Design review of a nanobody against a probable phosphoglycerate mutase from Agromyces

Target sequence (possibly one domain of the protein): MRLVRHGQTDWNAQGLIQGRQDIPLNDVGREQASEAAGRLVGLRYSAVVSSPLSRAAETARIIAAELGLASVEFEADLVEQELGAAEGTPWAELAEAFPGGAIPGIEPHARLIERAAAALERIGRLHDPGNVVVVSHGALINAITAHAARTRDQRPGPVANGSISEIEVLDGRIELVPELIAGSS

Starting nanobody: DVQLVESGGGSVQAGGSLRLSCAASGRTSSLYVMAWFRQAPGKEREFVVAIQRSSGITSYADSVKGRFTISVDNAKDTVYLQMNSLKPEDTAVYYCAASLSVIFFEANMQYWGLGTQVTVSS

Predicted structure:
């Protein structure tokens, strides 16, 4: 399965914390979604499954259309980490805004990994043996790819807007596929 | 796994400068944030500065703004802390830390270095 981070939003460009806030793609983000679709060609996909947040959903709809798929499926557990009171805060101002280091309403990192792994296992079972494109968010993809790297001698790739990471779901384990990890040089 | 190794600590007179380095090795490409913390004798460890590796966006503690500058060399997986106009209250063990999350508070750091001593004499 191929994990795609949604395209850029205006809040990405401004360095604002998004979390569960429903910020739409900007023009750069729509271009990134089309470019990601171009990098996904060469395989036949059975589905595109997305976070229901609009930036992910729009990225997924662009990819599905360009790959010739009729629709996008939605998985609520693919939503970004809930960042609670930090949402809308400039990242550069987090230390000042939260001097004690506590963010009310933040989703624990372990919970993020748990729900991401369970969601990817369900998607993998539902679409086995097919290839699936999964559109989600930076914190979720980074957490699950780093979690998968811990179980194998593998290098996770960078998780930029429109990036693609390949994983396999095998017997309840999530593993990175080395050939698609990479900001190549 | 990720390993973080600090270097560049030492003794300097007040008003002086030091440059710390933190070299990350191993599975470093998923490190989203790199940061510096410090712990003075008898005090709790406190945040100093963080940088997002991909964007270069920084966040500084108020006590070091204008005096300290963080930078990153992603090709070498190394962050630097340039410390200027040092004060005796900057005396501490400085720890490099890294997070897989956008949040850079102490509880969110997954990887820690062993620290390097900085001593500022009056």
């Amino acid at each position: 399965m191929r994990l795609v981070r949604h395209g850029q939003t205006d809040w990405n460009a401004q360095g604002l914390i998004q979390g569960r806030q429903d910020i739409p793609l900007n023009d750069v983000g729509r271009e990134q979604a089309s470019e990601a679709a171009g990098r996904l060609v060469g395989l036949r996909y059975s589905a595109v499954v997305s976070s229901p947040l609009s930036r992910a959903a729009e990225t997924a709809r662009i990819i599905a259309a360009e790959l010739g798929l009729a629709s996008v499926e939605f998985e609520a557990d693919l939503v970004e980490q809930e960042l609670g009171a930090a949402e809308g805060t400039p990242w550069a101002e987090l230390a000042e805004a939260f001097p004690g280091g506590a963010i009310p309403g933040i989703e624990p990192h372990a919970r993020l990994i748990e729900r991401a792994a369970a969601a990817l296992e369900r998607i993998g079972r539902l679409h086995d043996p097919g290839n699936v494109v999964v559109v989600s968010h930076g914190a979720l993809i980074n957490a699950i790819t780093a979690h998968a790297a811990r179980t194998r001698d593998q290098r996770p790739g960078p998780v930029a807007n429109g990036s693609i990471s390949e994983i396999e779901v095998l017997d309840g384990r999530i593993e990175l596929v080395p050939e698609l990890i990479a900001g190549s040089s | 796994d990720v390993q973080l190794v600090e270097s560049g600590g030492g003794s300097v007179q007040a008003g002086g400068s030091l440059r710390l380095s933190c070299a990350a090795s191993g599975r470093t490409s998923s490190l989203y944030v790199m940061a510096w913390f410090r712990q003075a004798p008898g005090k709790e460890r406190e945040f100093v500065v963080a940088i997002q590796r991909s964007s270069g966006i920084t966040s500084y503690a108020d006590s070091v703004k204008g005096r300290f500058t963080i930078s990153v060399d992603n090709a070498k997986d190394t962050v630097y802390l340039q410390m200027n106009s040092l004060k005796p209250e900057d005396t501490a063990v400085y720890y490099c830390a890294a997070s897989l999350s956008v949040i850079f508070f102490e509880a969110n750091m997954q990887y820690w270095g062993l620290g390097t001593q900085v001593t500022v004499s009056s």

At the starting site, CDR2 and CDR3 surrounded target W91, and CDR3 extended over a hydrophobic patch including target L83, L94, F98 and I103. CDR1 lay along the target helix bearing N142 and A146 and reached the loop around D153. Both chains are numbered sequentially, without an antibody numbering scheme.

All structures and binding outcomes here were computed, and none was measured experimentally. Each variant was built on and compared with the incumbent, the best design up to that point. Substitutions are always in the nanobody.

Variant 1. N108→H changed a CDR3 residue that had no consistent contact with the target. Predicted affinity increased greatly, and this became the incumbent. H108 only grazed target G101 and I106, while binder V102 gained packing against target I17. The ring may have helped seat the loop, but these modest contacts did not explain so large a gain.

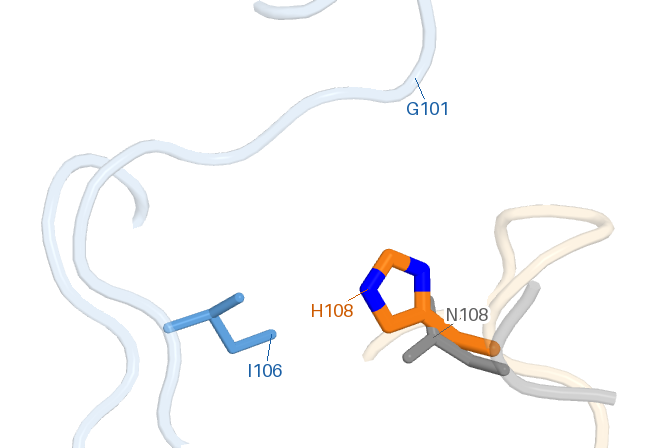
N108→H near target G101 and I106, with the old side chain gray, the new one orange and target residues blue. Dashes in these pictures mark polar contacts in a single prediction; the text follows the consensus of the predictions, so the two can differ.

Variant 2. L31→I + I103→F + Y111→H altered one CDR1 and two CDR3 positions. Binder I103 had packed against target L83 and I103, while L31 and Y111 had brushed target P158 and A146, respectively. The variant was predicted to bind far more weakly. F103 additionally reached target A86, L94 and I106, but I31 and H111 made no lasting contact, and CDR1 lost hydrogen bonds to target A148 and D153. The larger ring may have shifted the pose, although its effect was not isolated.

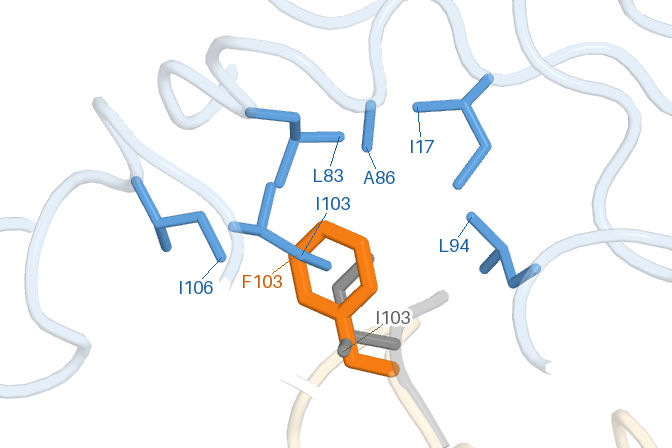
I103→F among target L83, A86, L94, I103 and I106.

Variant 3. T58→N + S59→G + L100→I spanned CDR2 and CDR3. T58 had skimmed target W91 and A92, whereas S59 had packed on both and hydrogen-bonded to the A92 backbone. L100 had contacted target H109 and A146, with a backbone hydrogen bond to target N142. The combination was predicted to be strongly deleterious. N58 remained peripheral, G59 lost the serine's packing and bond, and I100 kept only target H109. Removing a hydroxyl and moving a branch toward the backbone probably loosened two anchors.

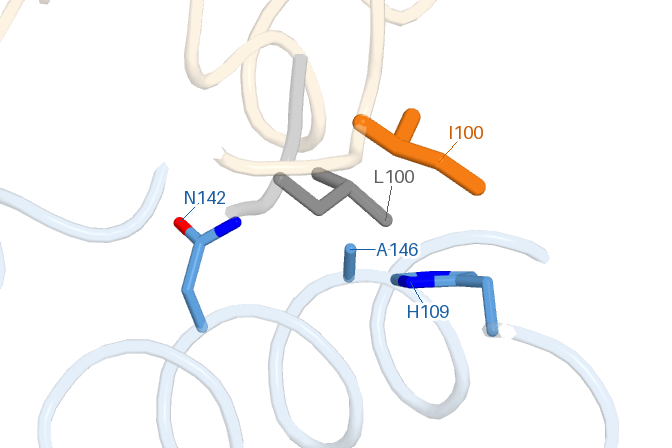
L100→I beside target H109, N142 and A146.

Variant 4. S29→G + V102→I + F104→P involved CDR1 and CDR3. S29 had hydrogen-bonded to target D153 and V159. V102 had touched target I17 and bonded through its backbone to target W91, and F104 had covered target W91, L94 and A95. Predicted affinity decreased. I102 added packing on target L83 and W91, P104 lost target A95, and G29 made none of the serine's bonds, a plausible source of the decline.

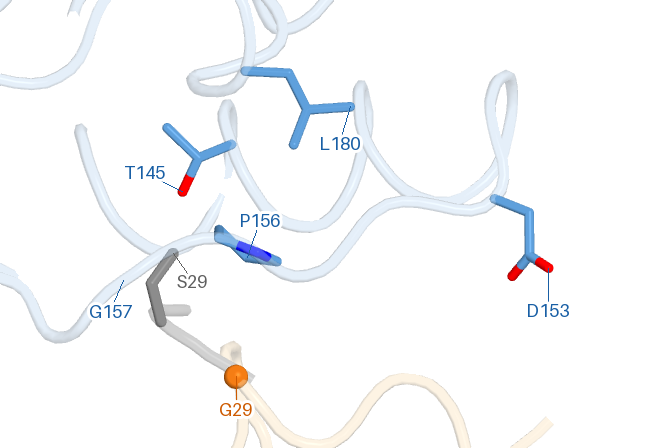
S29→G near target D153, P156 and G157.

Variant 5. S30→V + S101→T + F104→I put β-branched residues into CDR1 and CDR3. S30 had packed on target N142 and A146, S101 had lain loosely by target Q81 and A139, and F104 had covered target W91, L94 and A95. The result was expected to be a weaker binder. V30 traded packing on target N142 for T145, T101 stayed marginal, and I104 kept the same partners. Such similar contacts left the decline unexplained.

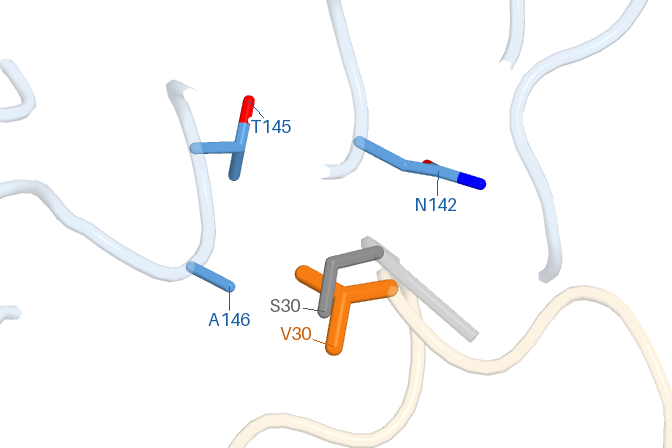
S30→V beside target N142, T145 and A146.

Variant 6. F105→Y + Q110→G + Y111→K all fell in CDR3. F105 had nestled among target L94, A95, F98, G101 and I103, while Q110 and Y111 had just reached target H109 and A146, respectively. The variant ranked far lower. No reliable pose emerged, so its contacts could not be read. A hydroxyl in a hydrophobic pocket or a destabilized loop base could have been responsible.

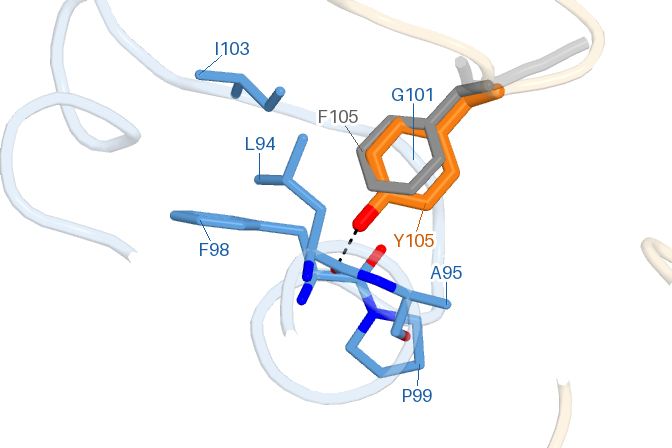
F105→Y with target L94, A95, F98, G101 and I103.

Variant 7. S29→G alone changed the CDR1 serine that had bonded to target D153 and V159. It was predicted to be deleterious. G29 made only glancing contact with target N142 and P156–P158, and binder Y32 lost its hydrogen bond to target R5. In this version of CDR1, the serine apparently helped hold the loop in place.

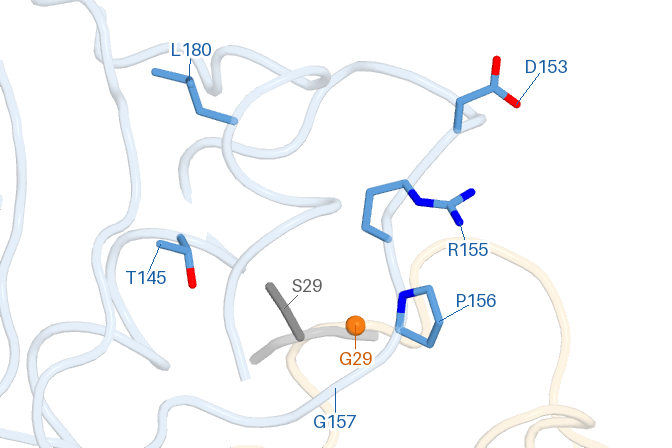
S29→G near target D153, R155, P156 and G157.

Variant 8. S54→Y enlarged a CDR2 residue that had rested on target P158. Predicted affinity fell sharply. Y54 added target V159, and binder D77 formed a salt bridge with target R155, but CDR1 lost hydrogen bonds to target A148 and D153. The ring probably displaced the neighboring loop at a cost the new contacts could not repay.

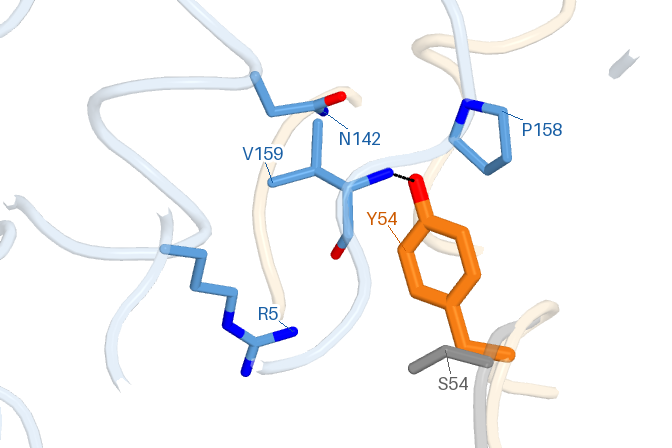
S54→Y near target R5, N142, P158 and V159.

Variant 9. S29→G + S30→F + Y32→W reworked CDR1. S29 had bonded to target D153 and V159, S30 had packed on target N142 and A146, and Y32 had bonded to target R5 and touched target G138. The variant was predicted to bind more tightly and became the incumbent. F30 retained the backbone bond to target N142 and packed among target T145, A146, A149, R155 and L176. W32 lay against target G138, N142 and P158, while G29 made little contact. Since glycine alone had ranked lower, one or both new rings likely supplied the gain by burying more surface, perhaps with glycine making room.

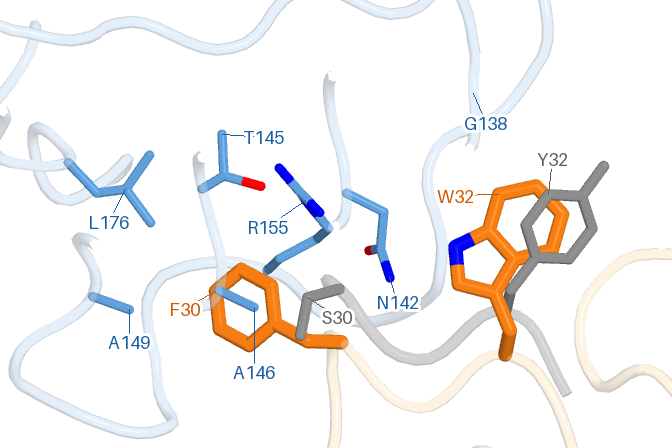
S30→F + Y32→W against target G138, N142, T145, A146, A149, R155 and L176.

Variant 10. R27→L + L31→I + F104→H again involved CDR1 and CDR3. R27 had bonded to the backbone of target A146 and packed on target T151. L31 had grazed target P158, and F104 had covered target W91, L94 and A95. This variant ranked lower. L27 touched target T151 and R152 without a hydrogen bond, while I31 and H104 kept their predecessors' partners. Losing the arginine's bond or placing a polar ring on a hydrophobic surface may have been the cost.

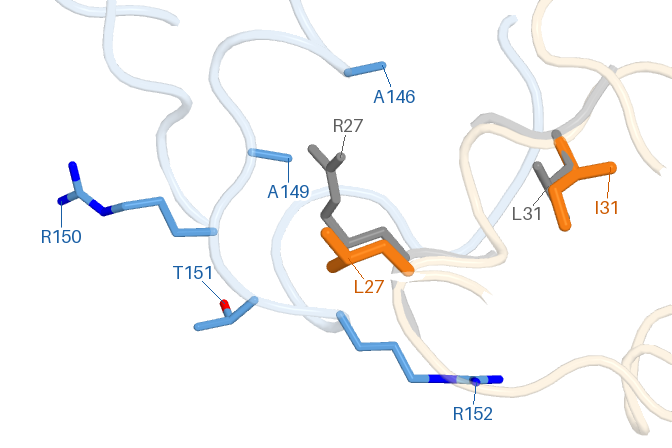
R27→L + L31→I, with target A146, A149, R150, T151 and R152.

Variant 11. V102→L lengthened a CDR3 residue whose only steady contact in the incumbent was its backbone bond to target W91. The substitution was predicted to be neutral and was not retained. L102 kept that bond and added no packing, suggesting that the extra carbon found little to do.

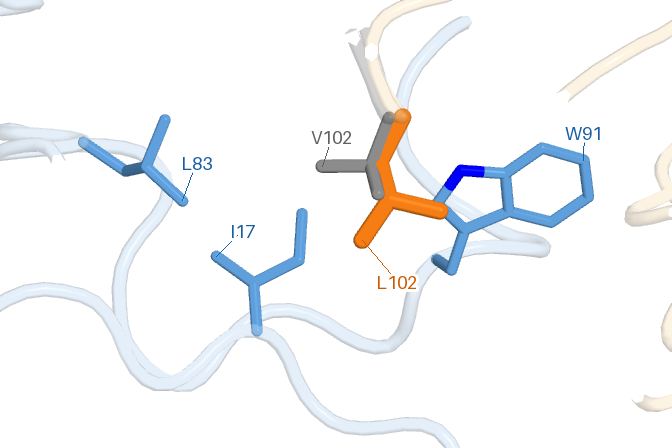
V102→L near target I17, L83 and W91.

Variant 12. L31→I + F104→P + Q110→H changed two residues in light contact, L31 with target P158 and Q110 with target H109, along with the ring covering target W91, L94 and A95. Predicted affinity increased, making this the incumbent. H110 both packed against and hydrogen-bonded to target H109. I31 stayed peripheral, and P104 kept target W91 and L94, while binder S59 gained a bond to the backbone of target A95. The histidine pairing was the likeliest contributor, since the other substitutions had also appeared in lower-ranked variants, but it was not tested alone.

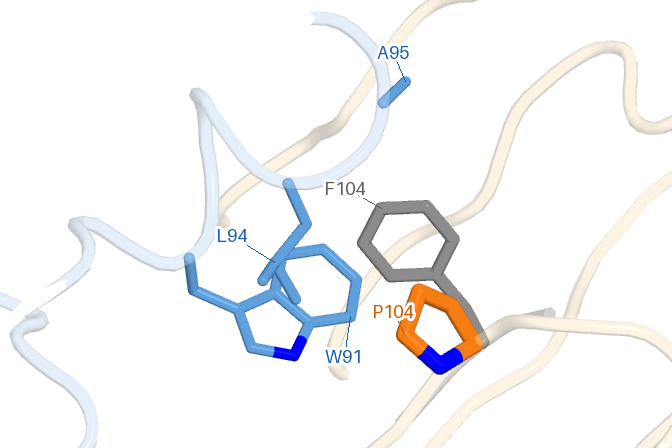
F104→P against target W91, L94 and A95.

Variant 13. F30→R + I31→T + F105→L replaced the CDR1 ring lying between target T145 and L176, the residue grazing target P158, and the CDR3 ring in the pocket by target F98. The variant was expected to be a weaker binder. R30 hydrogen-bonded to target T145, G157 and S165 but left target A149, R155 and L176. T31 had no stable contact, and L105 no longer reached target L94 or F98. The polar gains apparently did not offset the lost aromatic packing.

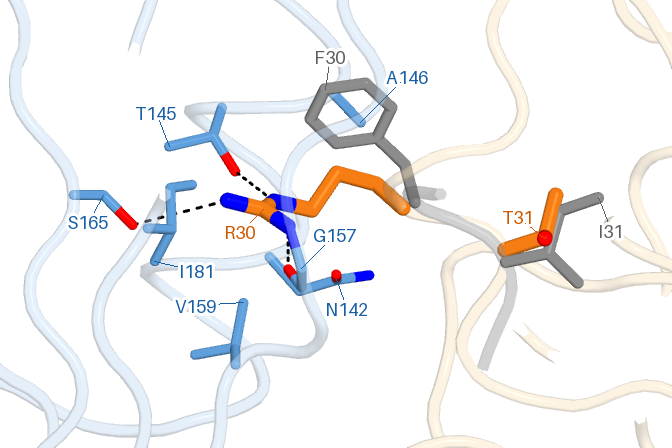
F30→R + I31→T, with target N142, T145, A146, G157, V159 and S165.

Variant 14. F30→Y + Q52→P + V102→I touched every CDR. F30 had packed between target T145 and L176, Q52 on target W91, and V102 on target L83. Binding was predicted to be weaker. Y30 kept its partners and added a bond to the backbone of target D153, P52 still met target W91, and I102 moved its packing from target L83 to W91. Binder S59 lost its bond to target A95, possibly because proline distorted CDR2, though no single cause was established.

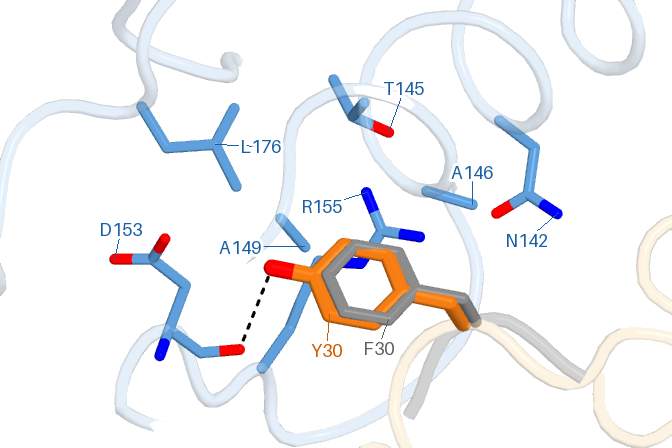
F30→Y among target T145, A146, A149, D153, R155 and L176.

Variant 15. T28→P + V102→G + F105→W changed a CDR1 residue with no regular contact, the valine against target L83, and the ring in the pocket by target F98. Predicted affinity dropped steeply. P28 remained out of contact and W105 kept the same partners. G102 retained its bond to target W91 but lost target L83, and binder L100 came away from target H109 and A146. A more flexible loop or an overfilled pocket may have unseated CDR3.

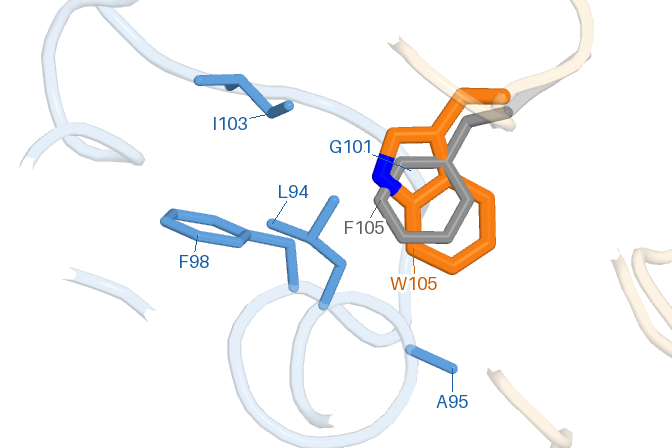
F105→W among target L94, A95, F98, G101 and I103.

Variant 16. G29→N + V102→L + I103→G altered the glycine skirting target R155, the valine on target L83, and the isoleucine against target L83, I103 and I106. The variant ranked much lower. N29 bonded to the backbone of target Q154 and packed on target R155, displacing or replacing binder F30 there. L102 reached target I17, while G103 only brushed target W91. With V102→L previously neutral, the stripped hydrophobic contact at binder position 103 was the leading suspect.

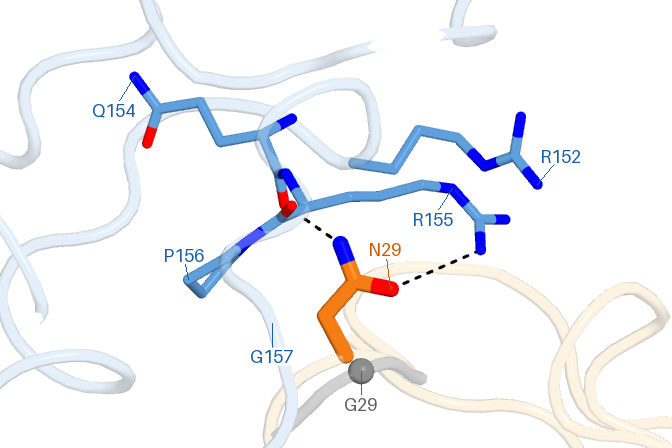
G29→N beside target Q154, R155, P156 and G157.

The best design was variant 12, carrying S29→G + S30→F + L31→I + Y32→W + F104→P + N108→H + Q110→H. It was predicted to bind far more tightly than the starting nanobody, with a confidently modelled interface.

Final sequence: DVQLVESGGGSVQAGGSLRLSCAASGRTGFIWVMAWFRQAPGKEREFVVAIQRSSGITSYADSVKGRFTISVDNAKDTVYLQMNSLKPEDTAVYYCAASLSVIPFEAHMHYWGLGTQVTVSS

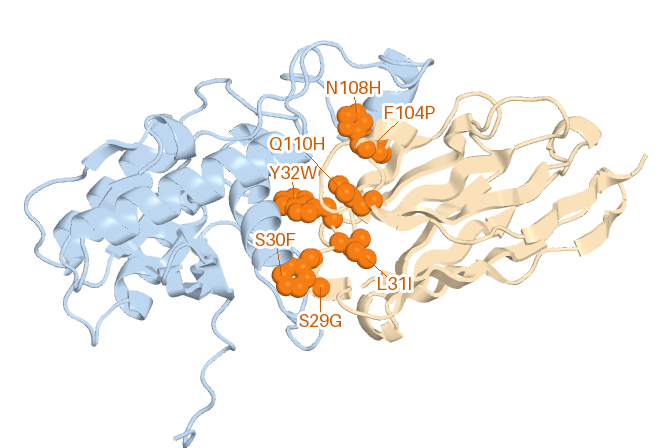
The final complex, with the target pale blue, the nanobody pale orange and side chains that differ from the start as orange spheres.

The predictions favored a binder that enclosed target W91, here with V33, A50, Q52, I57, S59 and P104, and covered the adjoining hydrophobic patch with an aliphatic residue at 103 and phenylalanine at 105. They favored keeping the hydrogen bonds of binder R27 and S59, along with the backbone bonds from positions 30 and 100 to target N142 and from 102 to target W91. In CDR1, they favored F30 and W32 together along the target N142 helix. Histidine at 108, beside target I106, was the only isolated improvement, and histidine at 110 suited target H109.

The predictions disfavored tyrosine at binder position 54 and glycine at 29 without the new aromatic residues. Less certainly, because the substitutions came in groups, they disfavored glycine at 59, 102 or 103 and each replacement tried for F105. Added contacts repeatedly accompanied lower predicted affinity when existing anchors were lost.